Q: How does a binder grip a site made of an exposed strand edge, a polar helix face and a proline-bearing loop, with acidic side chains nearby? The target is a glutaredoxin-like domain (DUF836) from Pseudomonadota.

Target sequence: MHFTLYSRSYCHLCQDMLDALQLLQTPEKPFTVEVIDIDDSADATLLARFDELVPVLYGALAQPELCHYFLDEAAVRHYLAQGK

Starting 76-residue minibinder: GPSVRVAYREVPQGLVIFIRDRGRRIQVFLPRDEERVVYDIGDYEVVASSRTGTIEVRRRSTGRTFVFRIEDLEVR

The predicted pose of the binder on its target:
């Protein structure tokens, strides 16, 4: 299971979301997270997509976001329940 | 100094390991009940082992491996 977190430097909400996500780690459903800085990414479209929306959390990138601004624990647990 | 930086945070379920390589930031997890885990994440293979007390980060694009002793890491 893998998450992508779109983030920005000096963003308290971004750190809060990441901290909350870390508390959901379990041995049974371990996951990894990649944190992408929208101001410092090779993908130039990220700023236009996520400016004023960060933090934005994705599971599968082809699917809708799981949440933004604040962690949605139910959405995250639902996504984790779908993985192996 | 090394371009890859590693830190960790202990949580009840194990260790959350933070890896930064230039503009890339990834997190992996070493469960309390596991001696060794291997993750493949984009350009990286990460091996975390409580048995050896090490974290290995291999950058595939350069073939370079960085080895860290957990006891030497910054705690976040």
């Amino acid at each position: 299971m893998h998450f992508t977190l779109y983030s920005r430097s000096y963003c308290h909400l971004c750190q809060d979301m990441l901290d909350a996500l870390q508390l959901l780690q379990t041995p049974e459903k371990p996951f990894t997270v990649e944190v992408i800085d929208i101001d410092d990414s090779a993908d130039a479209t990220l700023l236009a997509r996520f400016d004023e929306l960060v933090p934005v959390l994705y599971g599968a990138l082809a699917q809708p976001e799981l949440c933004h601004y604040f962690l949605d624990e139910a959405a995250v647990r639902h996504y984790l329940a779908q993985g192996k | 100094g090394p371009s890859v930086r590693v830190a960790y945070r202990e949580v009840p379920q194990g260790l959350v390991i933070f890896i930064r390589d230039r503009g890339r930031r990834i997190q992996v997890f070493l469960p309390r009940d596991e001696e060794r885990v291997v993750y493949d994440i984009g350009d990286y293979e990460v091996v975390a082992s409580s048995r050896t007390g090490t974290i290995e980060v291999r950058r595939r694009s350069t073939g370079r491996t960085f080895v860290f002793r957990i006891e030497d890491l910054e705690v976040r």

A: The binder's third strand pairs with that edge, Arg25 and Gln27 making backbone hydrogen bonds to target Val35 and Val33, while surrounding side chains reach the helix and loop. All structures and outcomes here are computed rather than measured, so real binding may differ.

Q: What does Arg9 to Met do in the binder's first strand?

A: It is predicted to diminish binding. Arginine forms a salt bridge with target Asp19 and a hydrogen bond with target Gln22. Methionine can replace neither, which may be why the binder can no longer be placed reliably. The starting design remains the current lead.

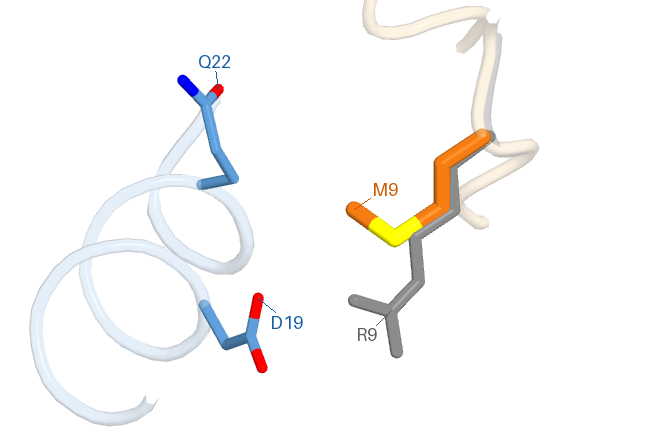
Arg9 to Met beside target Asp19 and Gln22, with the old side chain gray, the new one orange and target residues blue. Each close-up shows one of several predicted models, with close polar atoms joined by dashes; the text counts only contacts that most of the models share.

Q: And Val11 to Ile, in a loop?

A: This is predicted to boost binding greatly, and the design becomes the current lead. Valine has no consistent partner, whereas isoleucine grazes target Gln22 and Gln25. Its extra carbon may help cover the helix surface, though such light contact hardly explains the size of the gain.

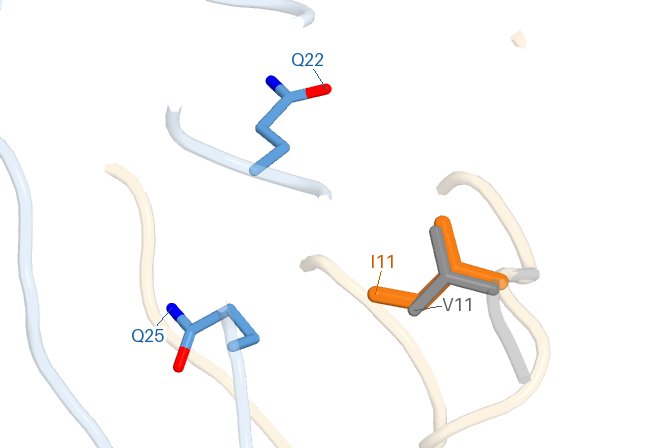
Val11 to Ile beside target Gln22 and Gln25.

Q: What about Gln13 to Ala, Arg25 to Gln and Asp33 to Asn?

A: Predicted binding is about unchanged, so they are not kept. Alanine gives up hydrogen bonds to the backbone of target Leu23 and Gln25. Position 25 keeps its packing and backbone bond with target Val35, and position 33 still rests against target Pro27.

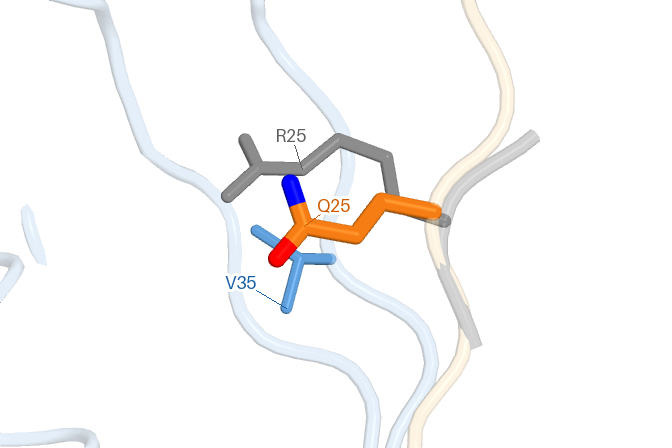
Arg25 to Gln beside target Val35.

Q: How do Val16 to Ser, Ile26 to Leu and Tyr39 to Leu fare?

A: Together they are predicted to destabilize the complex. Serine adds a hydrogen bond to target Gln22 and Leu26 settles against target Glu34, but Leu39 scarcely reaches target Thr32, which tyrosine covered. Lost aromatic packing is one possible cause.

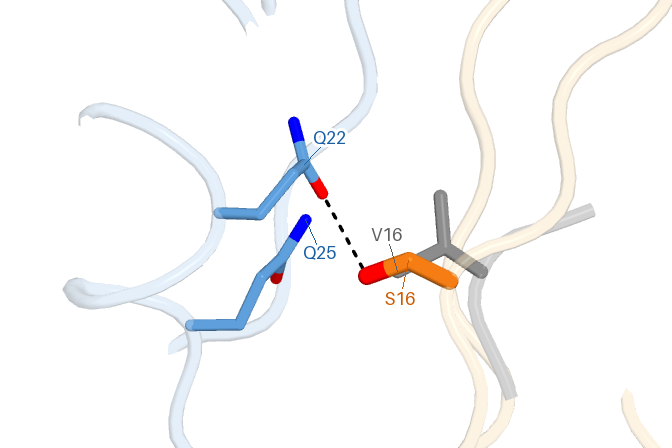
Val16 to Ser beside target Gln22 and Gln25.

Q: Suppose the third strand takes Arg24 to His, Arg25 to Met and Ile26 to Tyr?

A: That design is predicted to diminish binding. The salt bridge from position 24 to target Glu34 becomes a hydrogen bond, and Gln27 loses target Leu18 and Gln22. Met25 preserves the backbone pairing and Tyr26 lies against target Glu34, apparently without making up the difference.

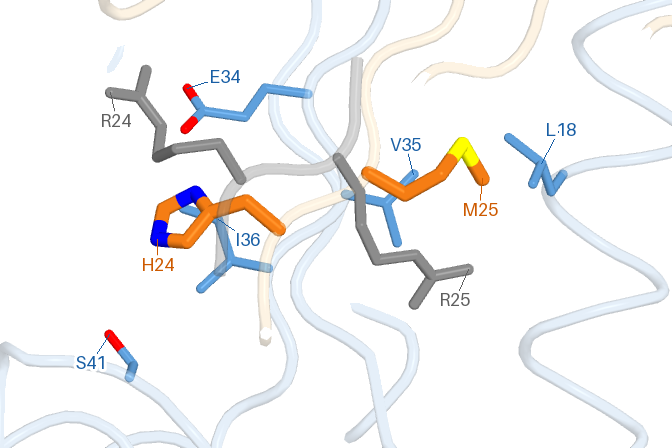
Arg25 to Met and Arg24 to His near target Glu34, Val35 and Ile36.

Q: What follows from Phe18 to Trp, Arg24 to Leu and Phe29 to Tyr?

A: They are predicted to destabilize the complex severely. Leucine cannot keep the salt bridge to target Glu34, while Tyr29 packs much as phenylalanine did. Position 18 moves from target Gln22 to target Leu18 and Val35, perhaps crowding Gln27, which again loses its helix contacts.

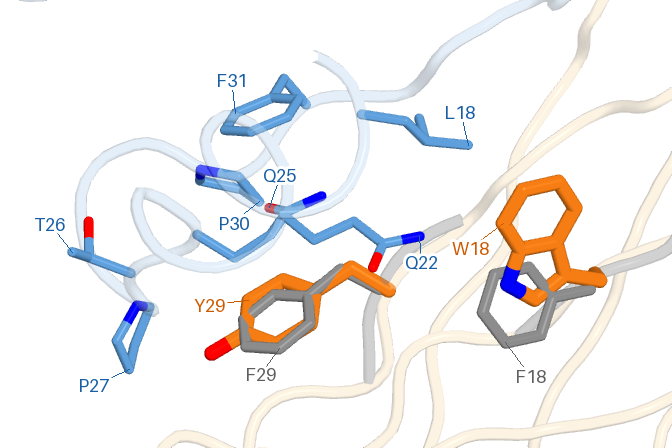
Phe29 to Tyr and Phe18 to Trp near target Leu18, Gln22, Gln25 and Pro30.

Q: And Gln13 to Glu alone?

A: It is predicted to diminish binding sharply. The glutamine amide donates hydrogen bonds to the backbone of target Leu23 and Gln25; glutamate cannot, and lies against target Pro27 instead. Since alanine was tolerated here alongside other substitutions, the negative charge is a likelier cause than the missing bonds.

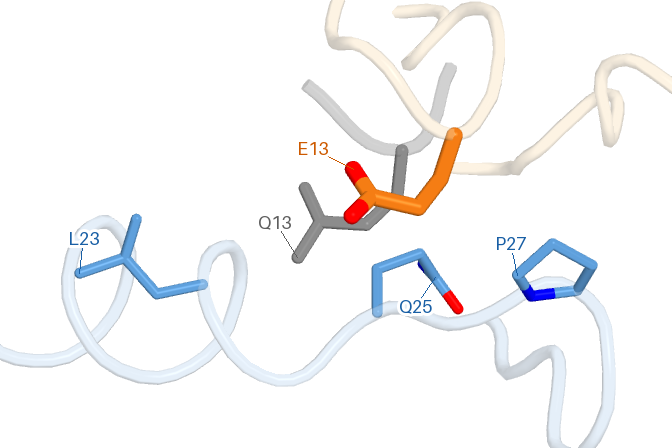
Gln13 to Glu beside target Leu23, Gln25 and Pro27.

Q: What does Ile70 to Met do?

A: It is predicted to leave binding much the same and is not adopted. Neither side chain engages the target consistently from this loop.

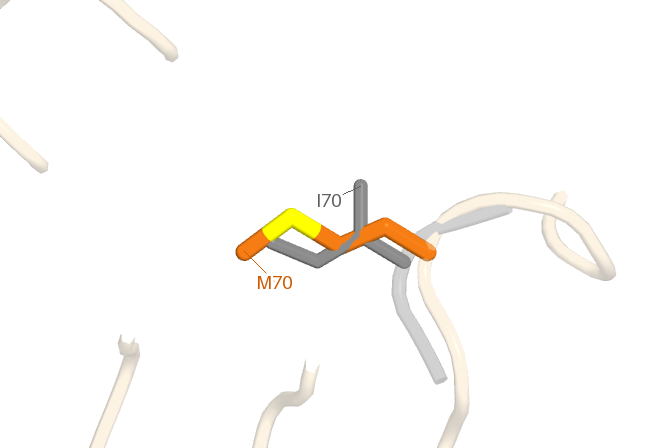
Ile70 to Met, with no target residue close enough to draw.

Q: What if Gly42 to Glu and Thr62 to Asp accompany Ile70 to Met?

A: The trio is predicted to stabilize the complex, and this design becomes the current lead. The contacts offer no clear reason. None of these loop positions had a regular partner, and Glu42 now sits near the like charge of target Glu34. Elsewhere, Ile11 and Ile26 pack more closely, while some contact with the target loop is lost.

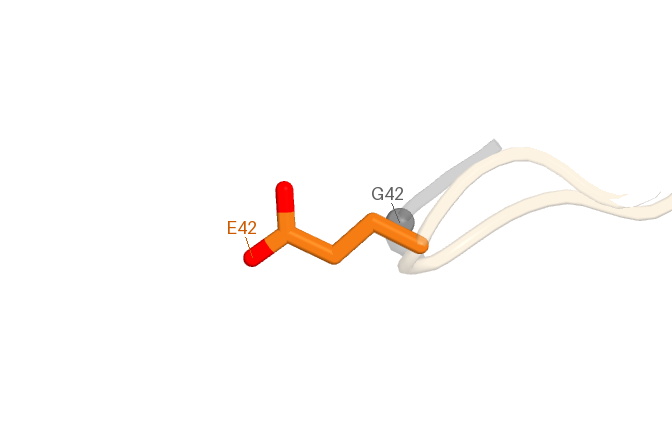
Gly42 to Glu, with no target residue close enough to draw.

Q: How about Arg25 to Lys, Gln27 to Phe and Phe29 to Leu?

A: These are predicted to diminish binding greatly. The third strand leaves target Val33 and Val35 for another surface, where Lys25 forms salt bridges with target Asp39 and Asp51, Phe27 pairs with the backbone of target Tyr10, and Leu29 meets target Leu13 and Phe70.

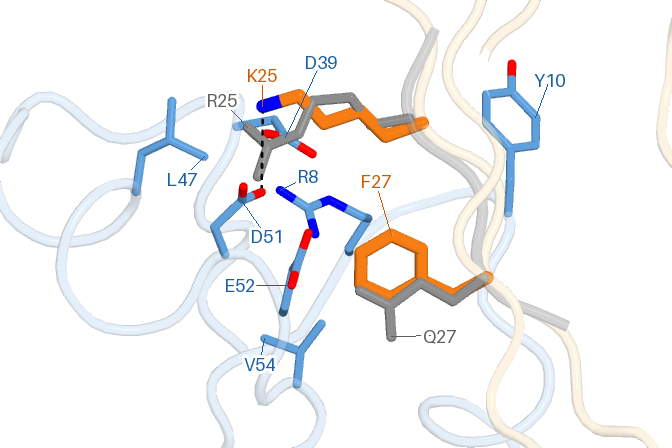
Gln27 to Phe and Arg25 to Lys near target Arg8, Tyr10 and Asp51, with the old binder laid onto the new pose.

Q: And Arg25 to Met, Phe29 to Gly and Tyr39 to Gly?

A: They are predicted to destabilize the complex markedly. The glycines remove the rings that covered target Gln25 and Thr32, plausibly loosening the original site. The binder relocates, taking Met25 to target Arg8 and Glu52.

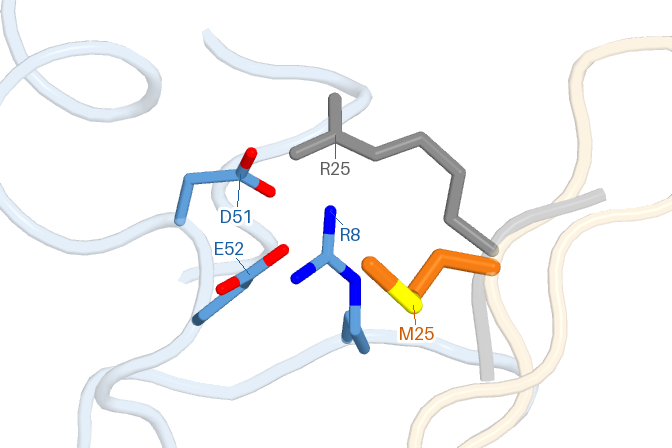
Arg25 to Met near target Arg8, Asp51 and Glu52, with the old binder overlaid on the new pose.

Q: What happens with Pro31 to Phe in the third strand?

A: Predicted stability is about level, and the current lead stays. Proline rests on target Pro27, but phenylalanine meets target Phe70 in a different arrangement. A similar outcome can therefore hide a different interface.

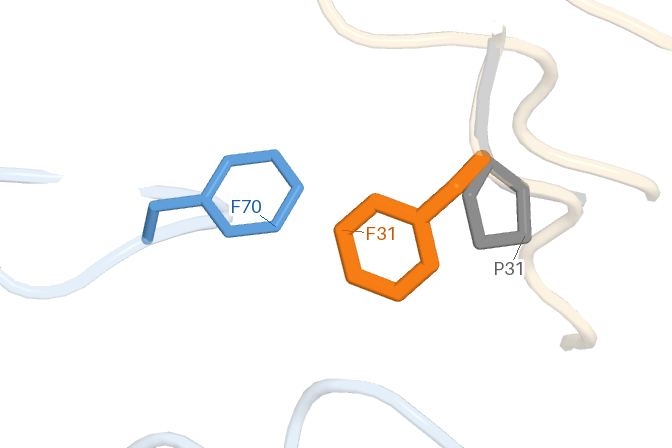
Pro31 to Phe beside target Phe70, with the old binder overlaid on the new pose.

Q: And Phe29 to Ala by itself?

A: This substitution is predicted to diminish binding steeply. The ring's contact with target Gln25 disappears, and the binder moves so that alanine meets target Leu13. A methyl group seems too small to anchor this end of the strand.

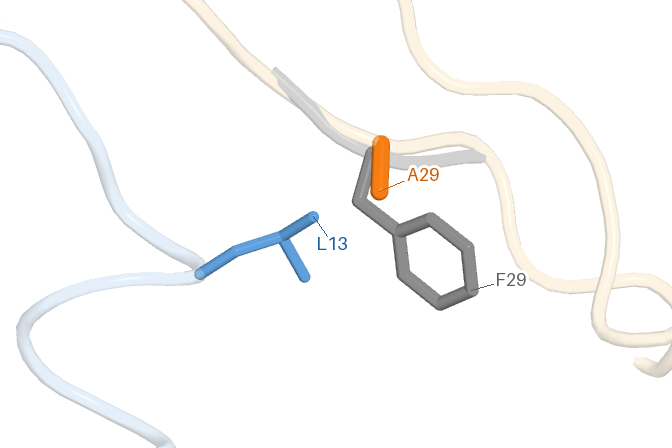
Phe29 to Ala beside target Leu13, with the old binder overlaid on the new pose.

Q: What about Val16 to Ala in the second strand?

A: It is predicted to destabilize the complex greatly. Alanine still touches target Gln22, but the binder shifts, separating Arg24 and Ile26 from target Glu34 and Gln27 from target Leu18. Valine may act as a spacer that keeps the sheet aligned.

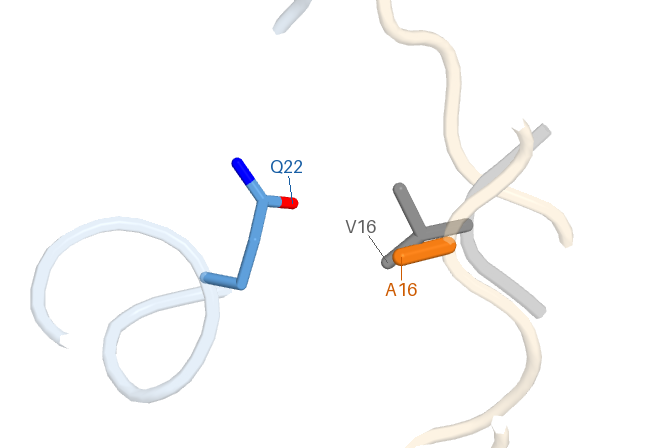
Val16 to Ala beside target Gln22.

Q: How does Gln27 to Ile fare?

A: Isoleucine is predicted to diminish binding. Glutamine lies against target Leu18, hydrogen-bonds to target Gln22 and pairs with target Val33. Its replacement pairs with target Tyr10 in another orientation, suggesting that the amide helps select the site.

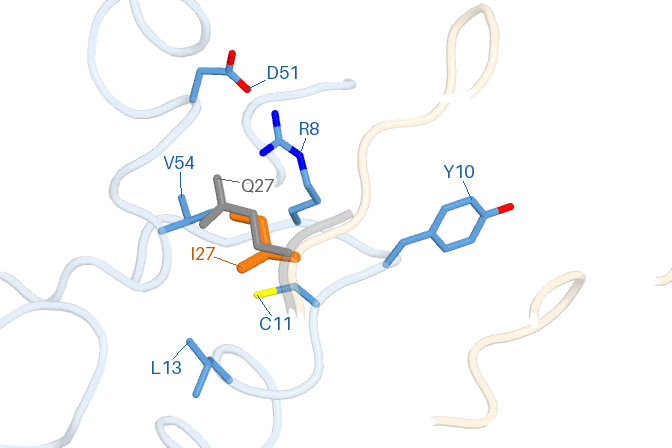
Gln27 to Ile near target Arg8, Tyr10 and Val54, with the old binder overlaid on the new pose.

Q: What of Gln27 to Met, Phe29 to Asn and Met70 back to Ile?

A: The combination is predicted to destabilize the complex severely. The binder again moves, with Met27 bonding through its backbone to target Tyr10 and His12, and Asn29 touching target Leu13. Position 70 stays out of contact, so losing the amide at 27 and the ring at 29 is the likelier cause.

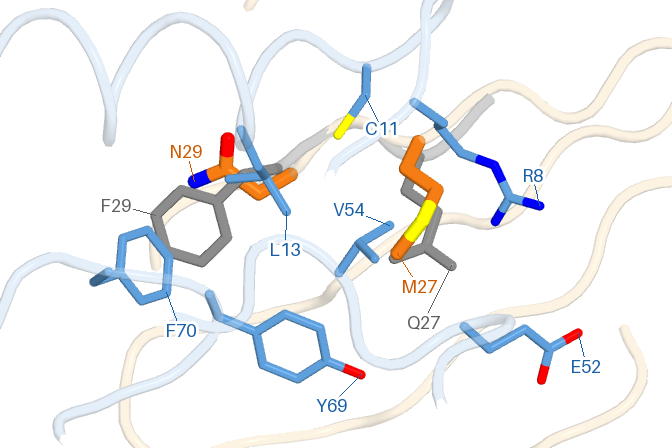
Gln27 to Met and Phe29 to Asn near target Arg8, Cys11 and Leu13, with the old binder overlaid on the new pose.

Q: And Ile26 to Ser?

A: That is predicted to diminish binding. Isoleucine leans on target Glu34, whereas serine only brushes target Arg8 and Tyr10 in a different arrangement. Nonpolar bulk here probably supports the paired strands.

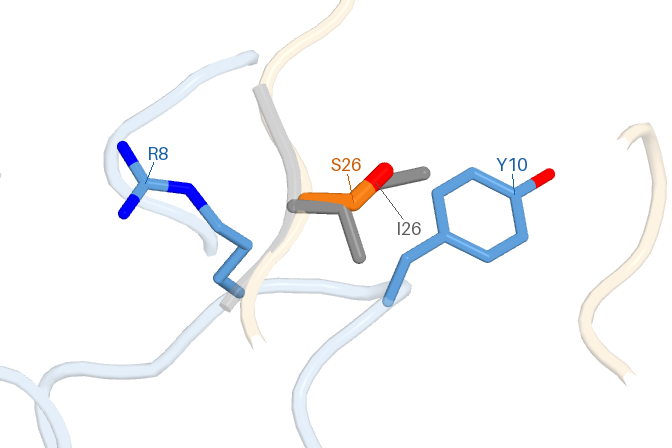
Ile26 to Ser near target Arg8 and Tyr10, with the old binder overlaid on the new pose.

Q: What comes of Ile11 to Tyr, Phe29 to Asn and Pro31 to Met?

A: They are predicted to diminish binding heavily. Packing against target Gln25 and Pro27 gives way to another interface, with Tyr11 and Met31 at target Phe70 and Asn29 hydrogen-bonded to target His12. The result fits a need for the ring at 29, though all three may contribute.

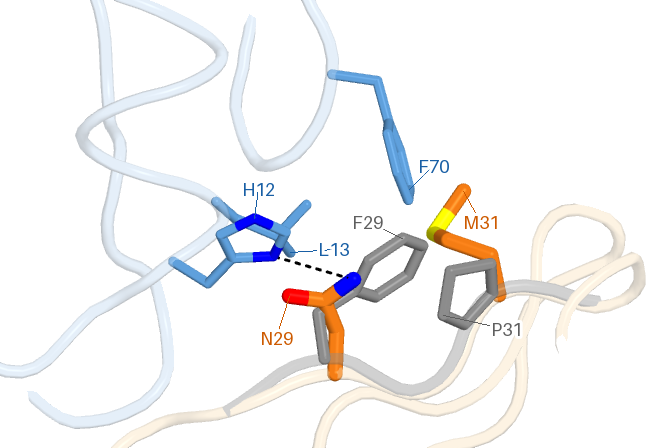
Phe29 to Asn and Pro31 to Met near target His12, Leu13 and Phe70, with the old binder overlaid on the new pose.

Q: And Val28 to Tyr?

A: Binding is predicted to hold roughly steady, and valine is retained. Both side chains sit against target Thr32, so there appears to be room for a ring but little benefit.

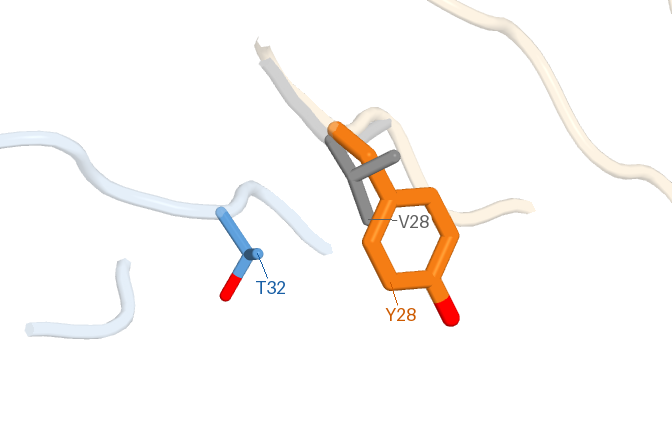
Val28 to Tyr beside target Thr32.

Q: Which design is best overall?

A: The one carrying Val11 to Ile, Gly42 to Glu, Thr62 to Asp and Ile70 to Met. Together these are predicted to boost binding greatly over the start, with a confidently modelled interface.

Its sequence: GPSVRVAYREIPQGLVIFIRDRGRRIQVFLPRDEERVVYDIEDYEVVASSRTGTIEVRRRSDGRTFVFRMEDLEVR

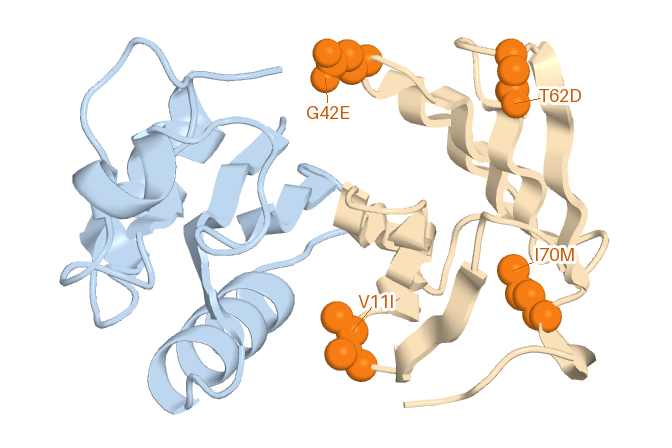
The final complex, with the target pale blue, the binder pale orange and side chains that differ from the start as orange spheres.

Q: So what does this target want from a binder?

A: The predictions favor a strand paired with target Val33 and Val35 and held in place by its side chains. On the binder, that means glutamine at 27 for target Leu18 and Gln22, phenylalanine at 29 for target Gln25, and nonpolar bulk at 26. Valine at 16 and isoleucine at 11 suit the helix and adjoining loop, and arginine at 9 matches target Asp19. Arginine at 24 for target Glu34 and tyrosine at 39 for target Thr32 also look useful, though they change only in combinations.

The predictions disfavor a negative charge at 13, small side chains at 16, 26 or 29, and hydrophobic replacements at 27. Such changes within the pairing strand tend to send the modelled binder to another surface, with weaker predicted binding.